# Mutating a nanobody against a Streptomyces CATRA-associated protein

The target is a CATRA-Associated Small Protein domain-containing protein from Streptomyces.

Target sequence: MNDDRWARAAEDALTVLELLPDMEATPQEWARVEQLLATAVETAADRRDAEALTAAIREVKDLTGAYHGPARLPEQPPQPPGPPVLDRIPKLVQKIGRLLPGSDA

Starting nanobody, numbered sequentially along the chain: DVQLQESGGGLVQAGGSLRLSCAASGSSFRLIIMGWWRQAPGKEREFVARIILAKYPELADSVKGRFTISIDSAENTLALQMNRLKPEDTAVYYCFAYRGASYWGQGTQVTVSS

Predicted starting complex, target first:
């Protein structure tokens, strides 16, 4: 197991998860974010799969980035995350944090 | 780069309370994990409590309901409130912090007498 690669992926994931409550995205994007958190992120954490975690978190960042302005034909406006995303964050943060160095010391 | 300084240890009778503090200095960025580990004589160091991103606490099963972990943002200090102390809580308590590297304090002795 490559603990240095895992540690870097886990730290990035925690940083993104911390920012999510302050981000805005369309409801469709939040539905995809919820799916990623419930499946790809949780599974990558369970398997300590640094590449999978990095890829899943990159997609979360892309969905919640500033690239989706309300420019031409309006979709539903960007909004903060709802309970399905917010309720998953504490559990994932605790799961990922338990896998960082010093947790079992 | 980060320095941790524990305080608040001492001798207390069973059933009593203590509050440990850990001051973190040397970094302007938030530490990802802060927490408390303890080590009794002849035993391995064991997890007591941690708080992730200053927001998500987790406590060991053996201390749930008796201990509370918190961060005092006004003083930039980590705290451990220990209530209903038992003789088996006797140990050296170490402050721990993590951001890219692990940091440990020097420890503070907690002794719980019968």
């Amino acid at each position: 197991m490559n603990d240095d690669r895992w540690a870097r992926a886990a730290e990035d994931a925690l940083t993104v998860l911390e920012l999510l409550p302050d981000m805005e995205a369309t409801p469709q994007e939040w539905a995809r974010v919820e799916q990623l958190l419930a499946t790809a992120v949780e599974t990558a954490a369970d398997r300590r799969d640094a590449e999978a975690l990095t890829a899943a978190i990159r997609e979360v960042k892309d969905l919640t980035g500033a690239y989706h302005g309300p420019a031409r034909l309006p979709e539903q406006p960007p909004q903060p995350p709802g309970p399905p995303v917010l309720d998953r964050i504490p559990k994932l943060v605790q799961k990922i944090g338990r896998l960082l160095p010093g947790s079992d010391a | 780069d980060v320095q941790l300084q524990e305080s608040g240890g001492g001798l207390v009778q069973a059933g009593g309370s203590l509050r440990l503090s850990c001051a973190a200095s040397g970094s302007s960025f938030r530490l990802i994990i802060m927490g408390w580990w303890r080590q009794a004589p002849g035993k391995e160091r064991e997890f007591v409590a941690r708080i992730i991103l200053a927001k998500y606490p987790e406590l060991a099963d053996s201390v749930k309901g008796r201990f509370t972990i918190s961060i005092d943002s006004a003083e930039n200090t980590l705290a451990l409130q220990m209530n209903r102390l038992k003789p088996e809580d006797t140990a050296v308590y170490y402050c721990f912090a993590y951001r890219g590297a692990s940091y440990w304090g020097q420890g503070t002795q907690v002794t719980v007498s019968s």

Every structure here is computed, and each mutation's effect is inferred from those predictions rather than measured.

## CDR1 and its neighbors

Changing Ser28 to Thr, Ile33 to Met and Ile52 to Val in the binder is expected to leave affinity for the target intact. Position 28 has no lasting contact either way, and Met33 rests on the target's Leu100 as isoleucine does. In CDR2, Val52 keeps the contact with target Val93 and adds Leu14. The starting sequence remains the best design so far.

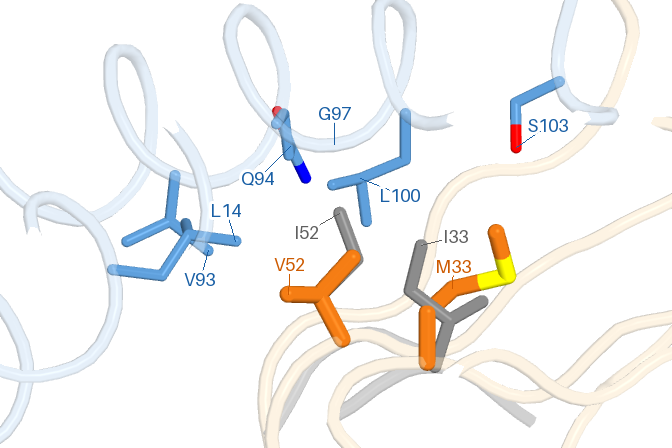
Ile52 to Val and Ile33 to Met, with old side chains in gray, new ones in orange and target residues, including Leu14, Val93 and Leu100, in blue. Throughout, dashed lines are the polar contacts of just the one model drawn; only those that persist from model to model count as bonds in the text.

With Leu31 to Pro installed, the nanobody is predicted to be an equivalent binder. Neither residue holds a steady contact with the target. Elsewhere, binder Trp37 picks up target Asp104 and binder Leu53 picks up target Val93, to no evident benefit. The mutation is set aside.

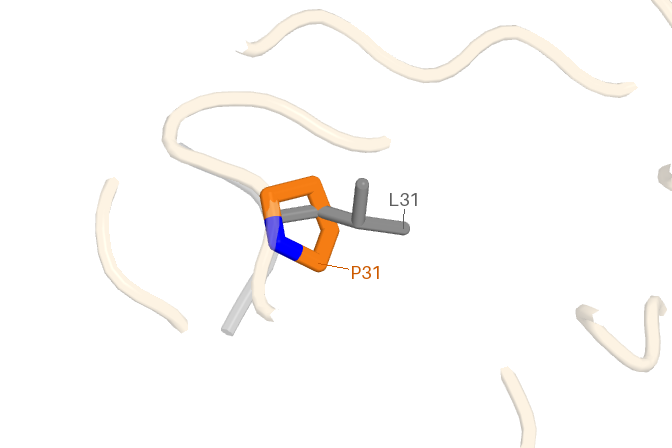
Leu31 to Pro, with no target residue near enough to draw.

Together, Phe29 to Gly, Ile33 to Met and Arg99 to Gln render the binder more potent at binding the target, by prediction. Positions 29 and 99 stay out of steady contact, and Met33 again lies against target Leu100. The new contacts are in CDR3: Phe96 reaches target Ser103, and Ser102 hydrogen-bonds to the backbone of target Pro101. The loop may sit better, though no single mutation can take the credit. All three are carried forward.

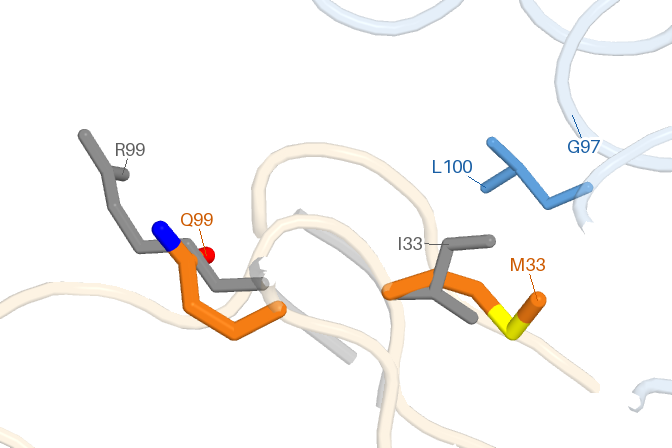
Ile33 to Met and Arg99 to Gln, with target Gly97 and Leu100.

## CDR2 and the CDR3 loop

Against the best design so far, Pro57 to Val likely wins on predicted binding. Both residues make a backbone hydrogen bond to the target's Gln94, so the contacts don't explain the gain. Proline restricts the backbone, and valine may let CDR2 settle more comfortably. Val57 stays.

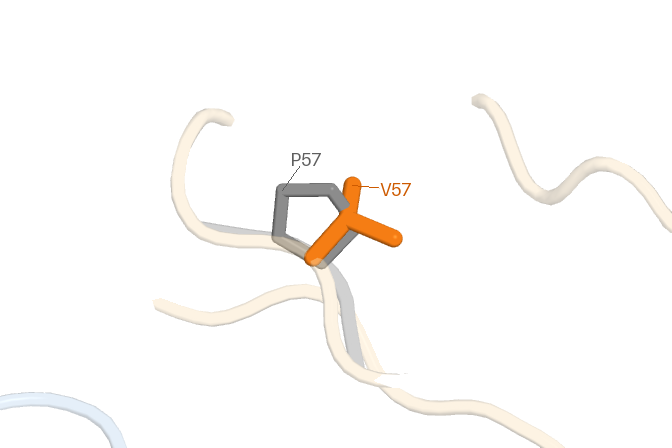
Pro57 to Val, with no target residue close enough to be shown.

In the variant with Gly100 to Ser and Ser102 to Asp, the modelled bond with the target is weaker than in the best design so far. Binder Gly100 makes a backbone hydrogen bond to target Arg8, whereas Ser100 only grazes Glu11. Asp102 gives up serine's hydrogen bond to the target's Pro101 backbone and merely brushes Pro101 and Gly102. A hydrogen bond that binder Tyr98 by now makes to Arg8 also disappears. Neither mutation is kept.

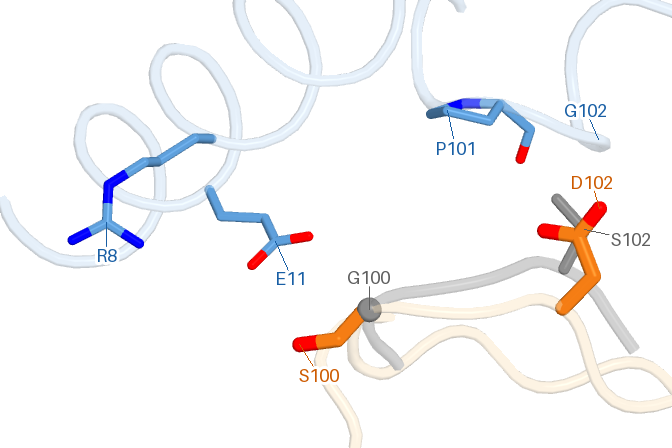
Gly100 to Ser and Ser102 to Asp, with target Arg8, Glu11, Pro101 and Gly102.

Predicted binding with Ile52 to Val, Gly100 to Ser and Ser102 to Asp worsens. Ser100 now trades the Arg8 bond for hydrogen bonds to target Glu11, Val52 adds Leu14, and binder Glu58 packs against target Arg98. These gains apparently cannot offset the losses: Asp102 again hardly meets the target, and Tyr98 again lets go of Arg8. The variant is dropped.

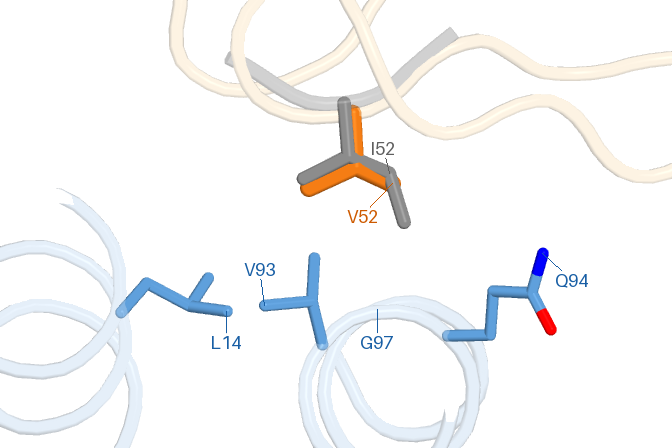
Ile52 to Val, with target Leu14, Val93, Gln94 and Gly97.

On its own, Ser102 to Asp in the binder is expected to lower affinity for the target. Aspartate touches target Pro101 and finds a hydrogen bond to the Gly102 backbone, but the bond to Pro101 is gone. Binder Met33 and Phe96 both lose target Ser103, and Tyr98 loses Arg8. Serine's hydroxyl can donate a hydrogen to a backbone carbonyl, which a charged aspartate cannot, and that link may hold the surrounding contacts in place. Ser102 is retained.

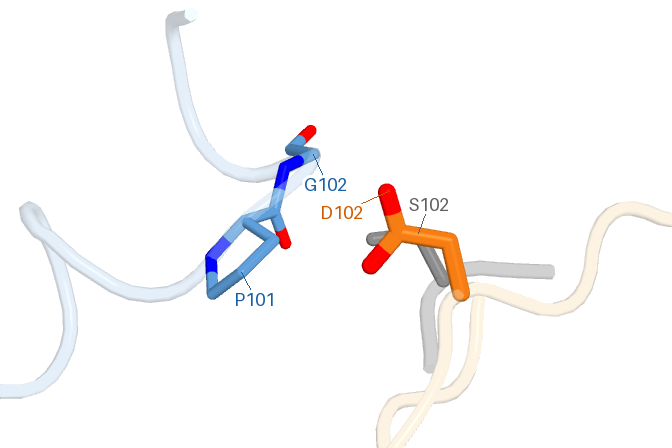
Ser102 to Asp, beside target Pro101 and Gly102.

With Tyr56 to Lys, Phe96 to Leu and Ser102 to Ala installed, the nanobody is predicted to be a far inferior binder. No reliable binding pose emerges. The variant removes a ring from target Pro90 and Val93, another from Gly102 and Ser103, and the hydroxyl that bonds to Pro101. Any of these could contribute, and none of the mutations is kept.

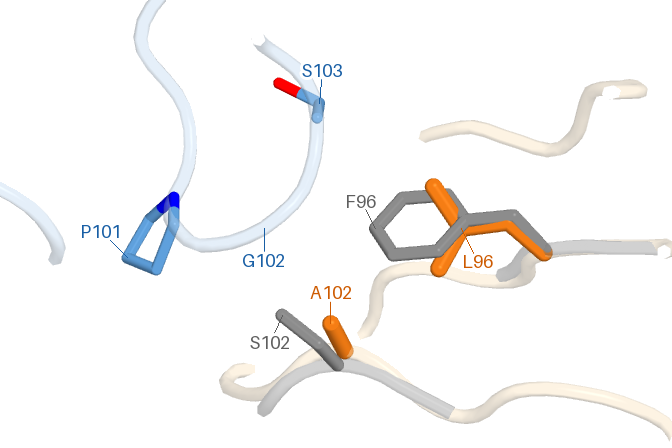
Phe96 to Leu and Ser102 to Ala, laid onto the earlier design's pose, with target Pro101, Gly102 and Ser103.

Pairing Ile52 to Val with Ser102 to Asp renders the binder less potent in the model. Val52 reaches target Leu14 as well as Val93, and binder Glu58 gains packing on Arg98. Asp102, however, rests on Pro101 without a hydrogen bond, and the same Ser103 and Arg8 contacts vanish as with Asp102 alone. Valine does not appear to compensate, so the design is unchanged.

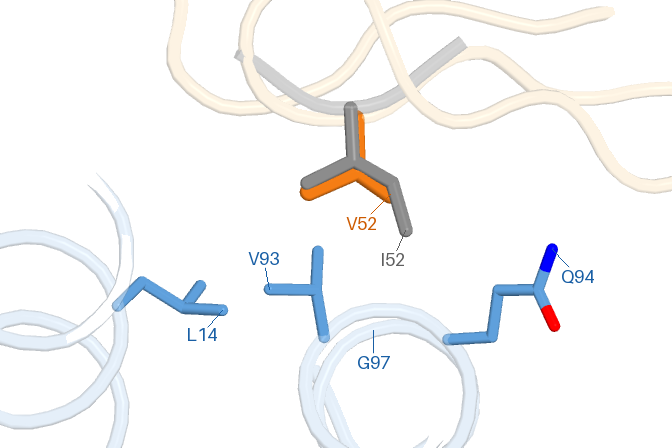
Ile52 to Val, near target Leu14 and Val93.

## The contacts around target Pro90, Val93 and Leu100

Against the best design so far, Met33 to Val with Tyr56 to Met likely loses on predicted binding by a wide margin. The binder cannot be placed with confidence. Met33 spans target Leu100 and Ser103, a reach that valine probably lacks, and a flexible methionine may be a poor substitute for Tyr56's flat ring on Pro90 and Val93. The two effects can't be separated here, and both mutations are discarded.

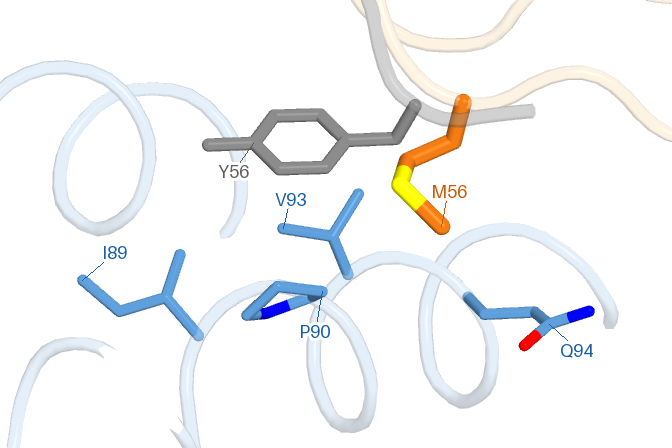
Tyr56 to Met, with target Ile89, Pro90, Val93 and Gln94.

In the Tyr56 to Gln variant, the predicted bond with the target is far weaker than in the best design so far. This single mutation is enough to leave the complex without a dependable pose. Target Pro90 and Val93 form a nonpolar patch on a helix, and aromatic rings pack well against proline. A slimmer, polar glutamine probably covers it poorly. Tyr56 stays.

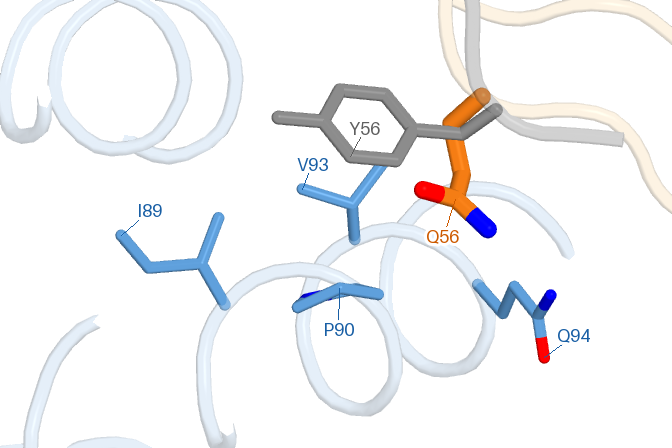
Tyr56 to Gln, with target Ile89, Pro90, Val93 and Gln94.

Computed binding with Tyr56 to Glu and Gly100 to His worsens sharply. Glu56 still touches target Pro90 and Val93, while His100 keeps the backbone bond to Arg8 and adds packing and a hydrogen bond with Glu11. Contacts alone would not suggest a loss. Replacing a ring with a charge on a nonpolar patch is the likely cost, though histidine's part is unknown. Neither is adopted.

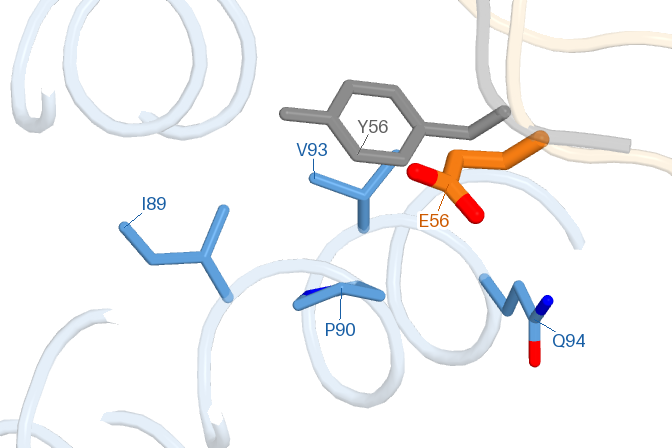
Tyr56 to Glu, with target Ile89, Pro90, Val93 and Gln94.

Reverting Met33 to Ile in the binder is expected to lower affinity for the target. Isoleucine keeps target Leu100 but exchanges Ser103 for Gly97, and binder Glu58 gains packing on Arg98. Methionine's longer, unbranched chain seems better suited to reaching along the target's loop. Since Met33 was also in the first variant, which tied, its value may depend on the surrounding sequence. It is kept.

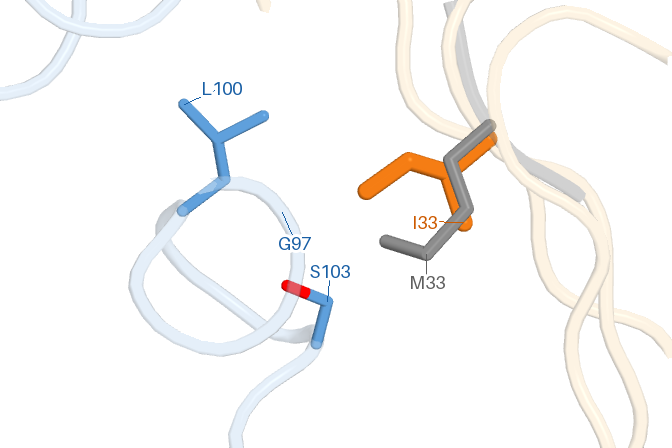
Met33 to Ile, with target Gly97, Leu100 and Ser103.

With Met33 to Ile, Leu53 to Asp and Tyr98 to Arg installed, the prediction is a far inferior binder. Its position on the target is uncertain. Binder Leu53 lies against target Leu14 and Glu18, where aspartate would face a nonpolar side chain and a like charge. Tyr98 hydrogen-bonds to Arg8 and Glu11 while packing on Glu11, Leu100 and Pro101, a combination arginine is unlikely to reproduce. Either could add to the cost of Ile33, and all three are rejected.

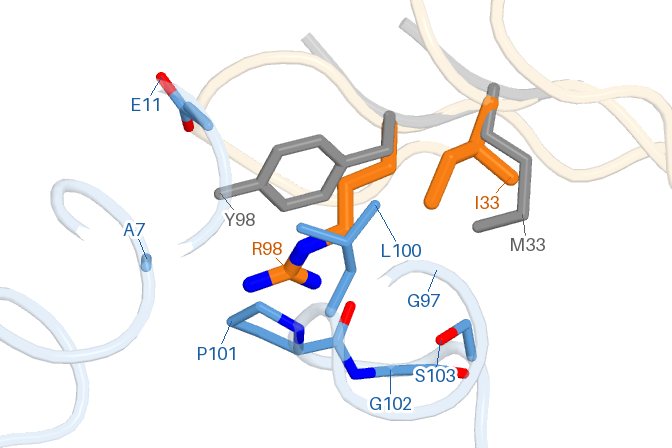
Tyr98 to Arg and Met33 to Ile, laid onto the earlier design's pose, with target residues including Glu11, Leu100 and Pro101.

## CDR3 beside target Arg8 and Pro101

Leu31 to Pro with Gly100 to Ser renders the binder more potent at binding the target, according to the prediction. Pro31 makes no steady contact, and Ser100 preserves glycine's backbone bond to target Arg8, so the contacts leave the gain unexplained. Both mutations restrict backbone freedom and may steady their loops. Pro31 alone tied in the starting sequence, and Ser100 has otherwise appeared only alongside Asp102, so neither can claim the credit. Both are carried forward.

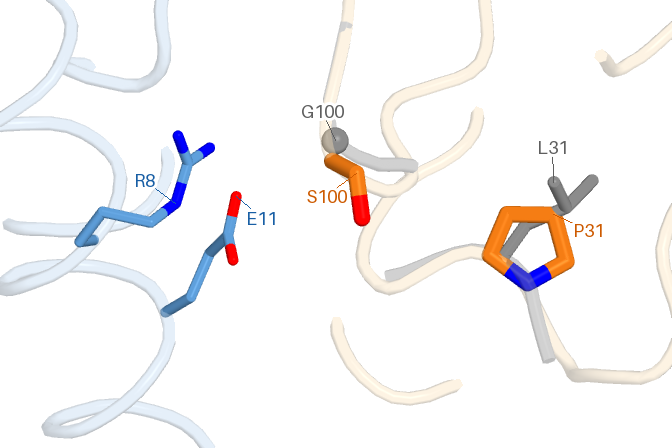
Gly100 to Ser and Leu31 to Pro, with target Arg8 and Glu11.

Against this new best design so far, Ile52 to Val with Ser102 to Asp likely loses heavily on predicted binding. Val52 once more adds target Leu14, and Asp102 touches Pro101 without bonding to it. This time both Tyr98 and Ser100 lose their hydrogen bonds to target Arg8, which may explain the size of the drop. The pair is discarded.

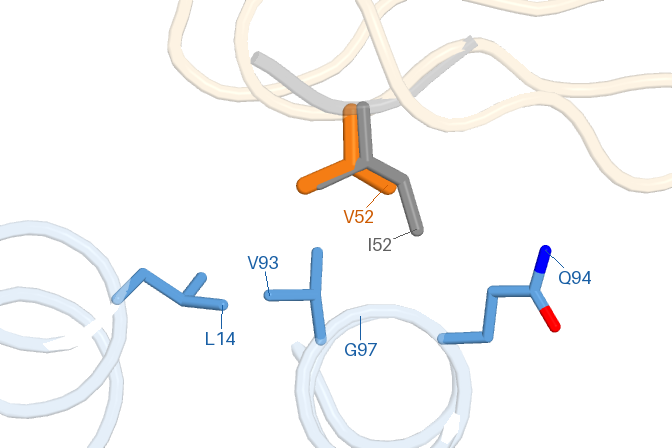
Ile52 to Val, with target Leu14, Val93, Gln94 and Gly97.

## The complete interface

The best design overall carries Phe29 to Gly, Leu31 to Pro, Ile33 to Met, Pro57 to Val, Arg99 to Gln and Gly100 to Ser. It is predicted to bind far better than the start, with moderate confidence in the modelled interface.

Final sequence: DVQLQESGGGLVQAGGSLRLSCAASGSSGRPIMMGWWRQAPGKEREFVARIILAKYVELADSVKGRFTISIDSAENTLALQMNRLKPEDTAVYYCFAYQSASYWGQGTQVTVSS

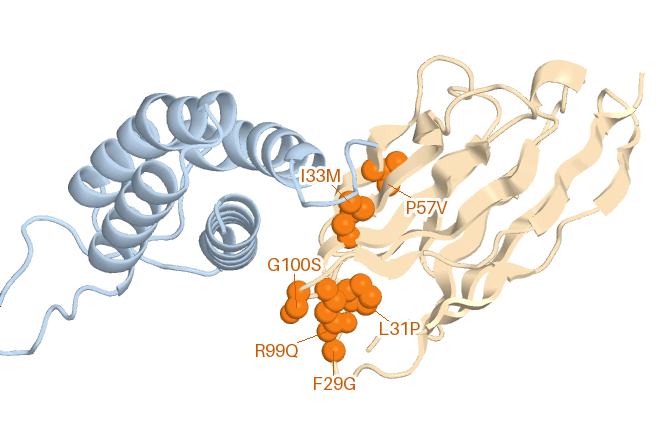
The whole final complex, with the target in pale blue, the binder in pale orange and side chains that differ from the start as orange spheres.

## What this target wants from a binder

The predictions favor a broad ring at binder position 56, covering target Pro90 and Val93. Every variant that replaces this tyrosine fares far worse, although other aromatics are untested. Along the target's loop from Leu100 to Ser103, they favor a long nonpolar methionine at 33 and a small hydrogen-bond donor, serine, at 102.

Binder Tyr98 links that loop to the helix bearing Arg8 and Glu11, helped by the backbone of Ser100, while Phe96 covers target Gly102 and Ser103. Binder Ile52 and Leu53 pack on Val93, and Arg30 and Glu58 form salt bridges with target Glu18 and Arg98. None of these is mutated alone, so their individual importance is less certain. Valine is favored over proline at 57, where the contact runs through the backbone.

The predictions argue against flexible or charged replacements for Tyr56, shorter branched residues at 33, and aspartate at 102, which always coincides with Tyr98 losing its bond to target Arg8. They favor preserving these anchors over simply adding contacts.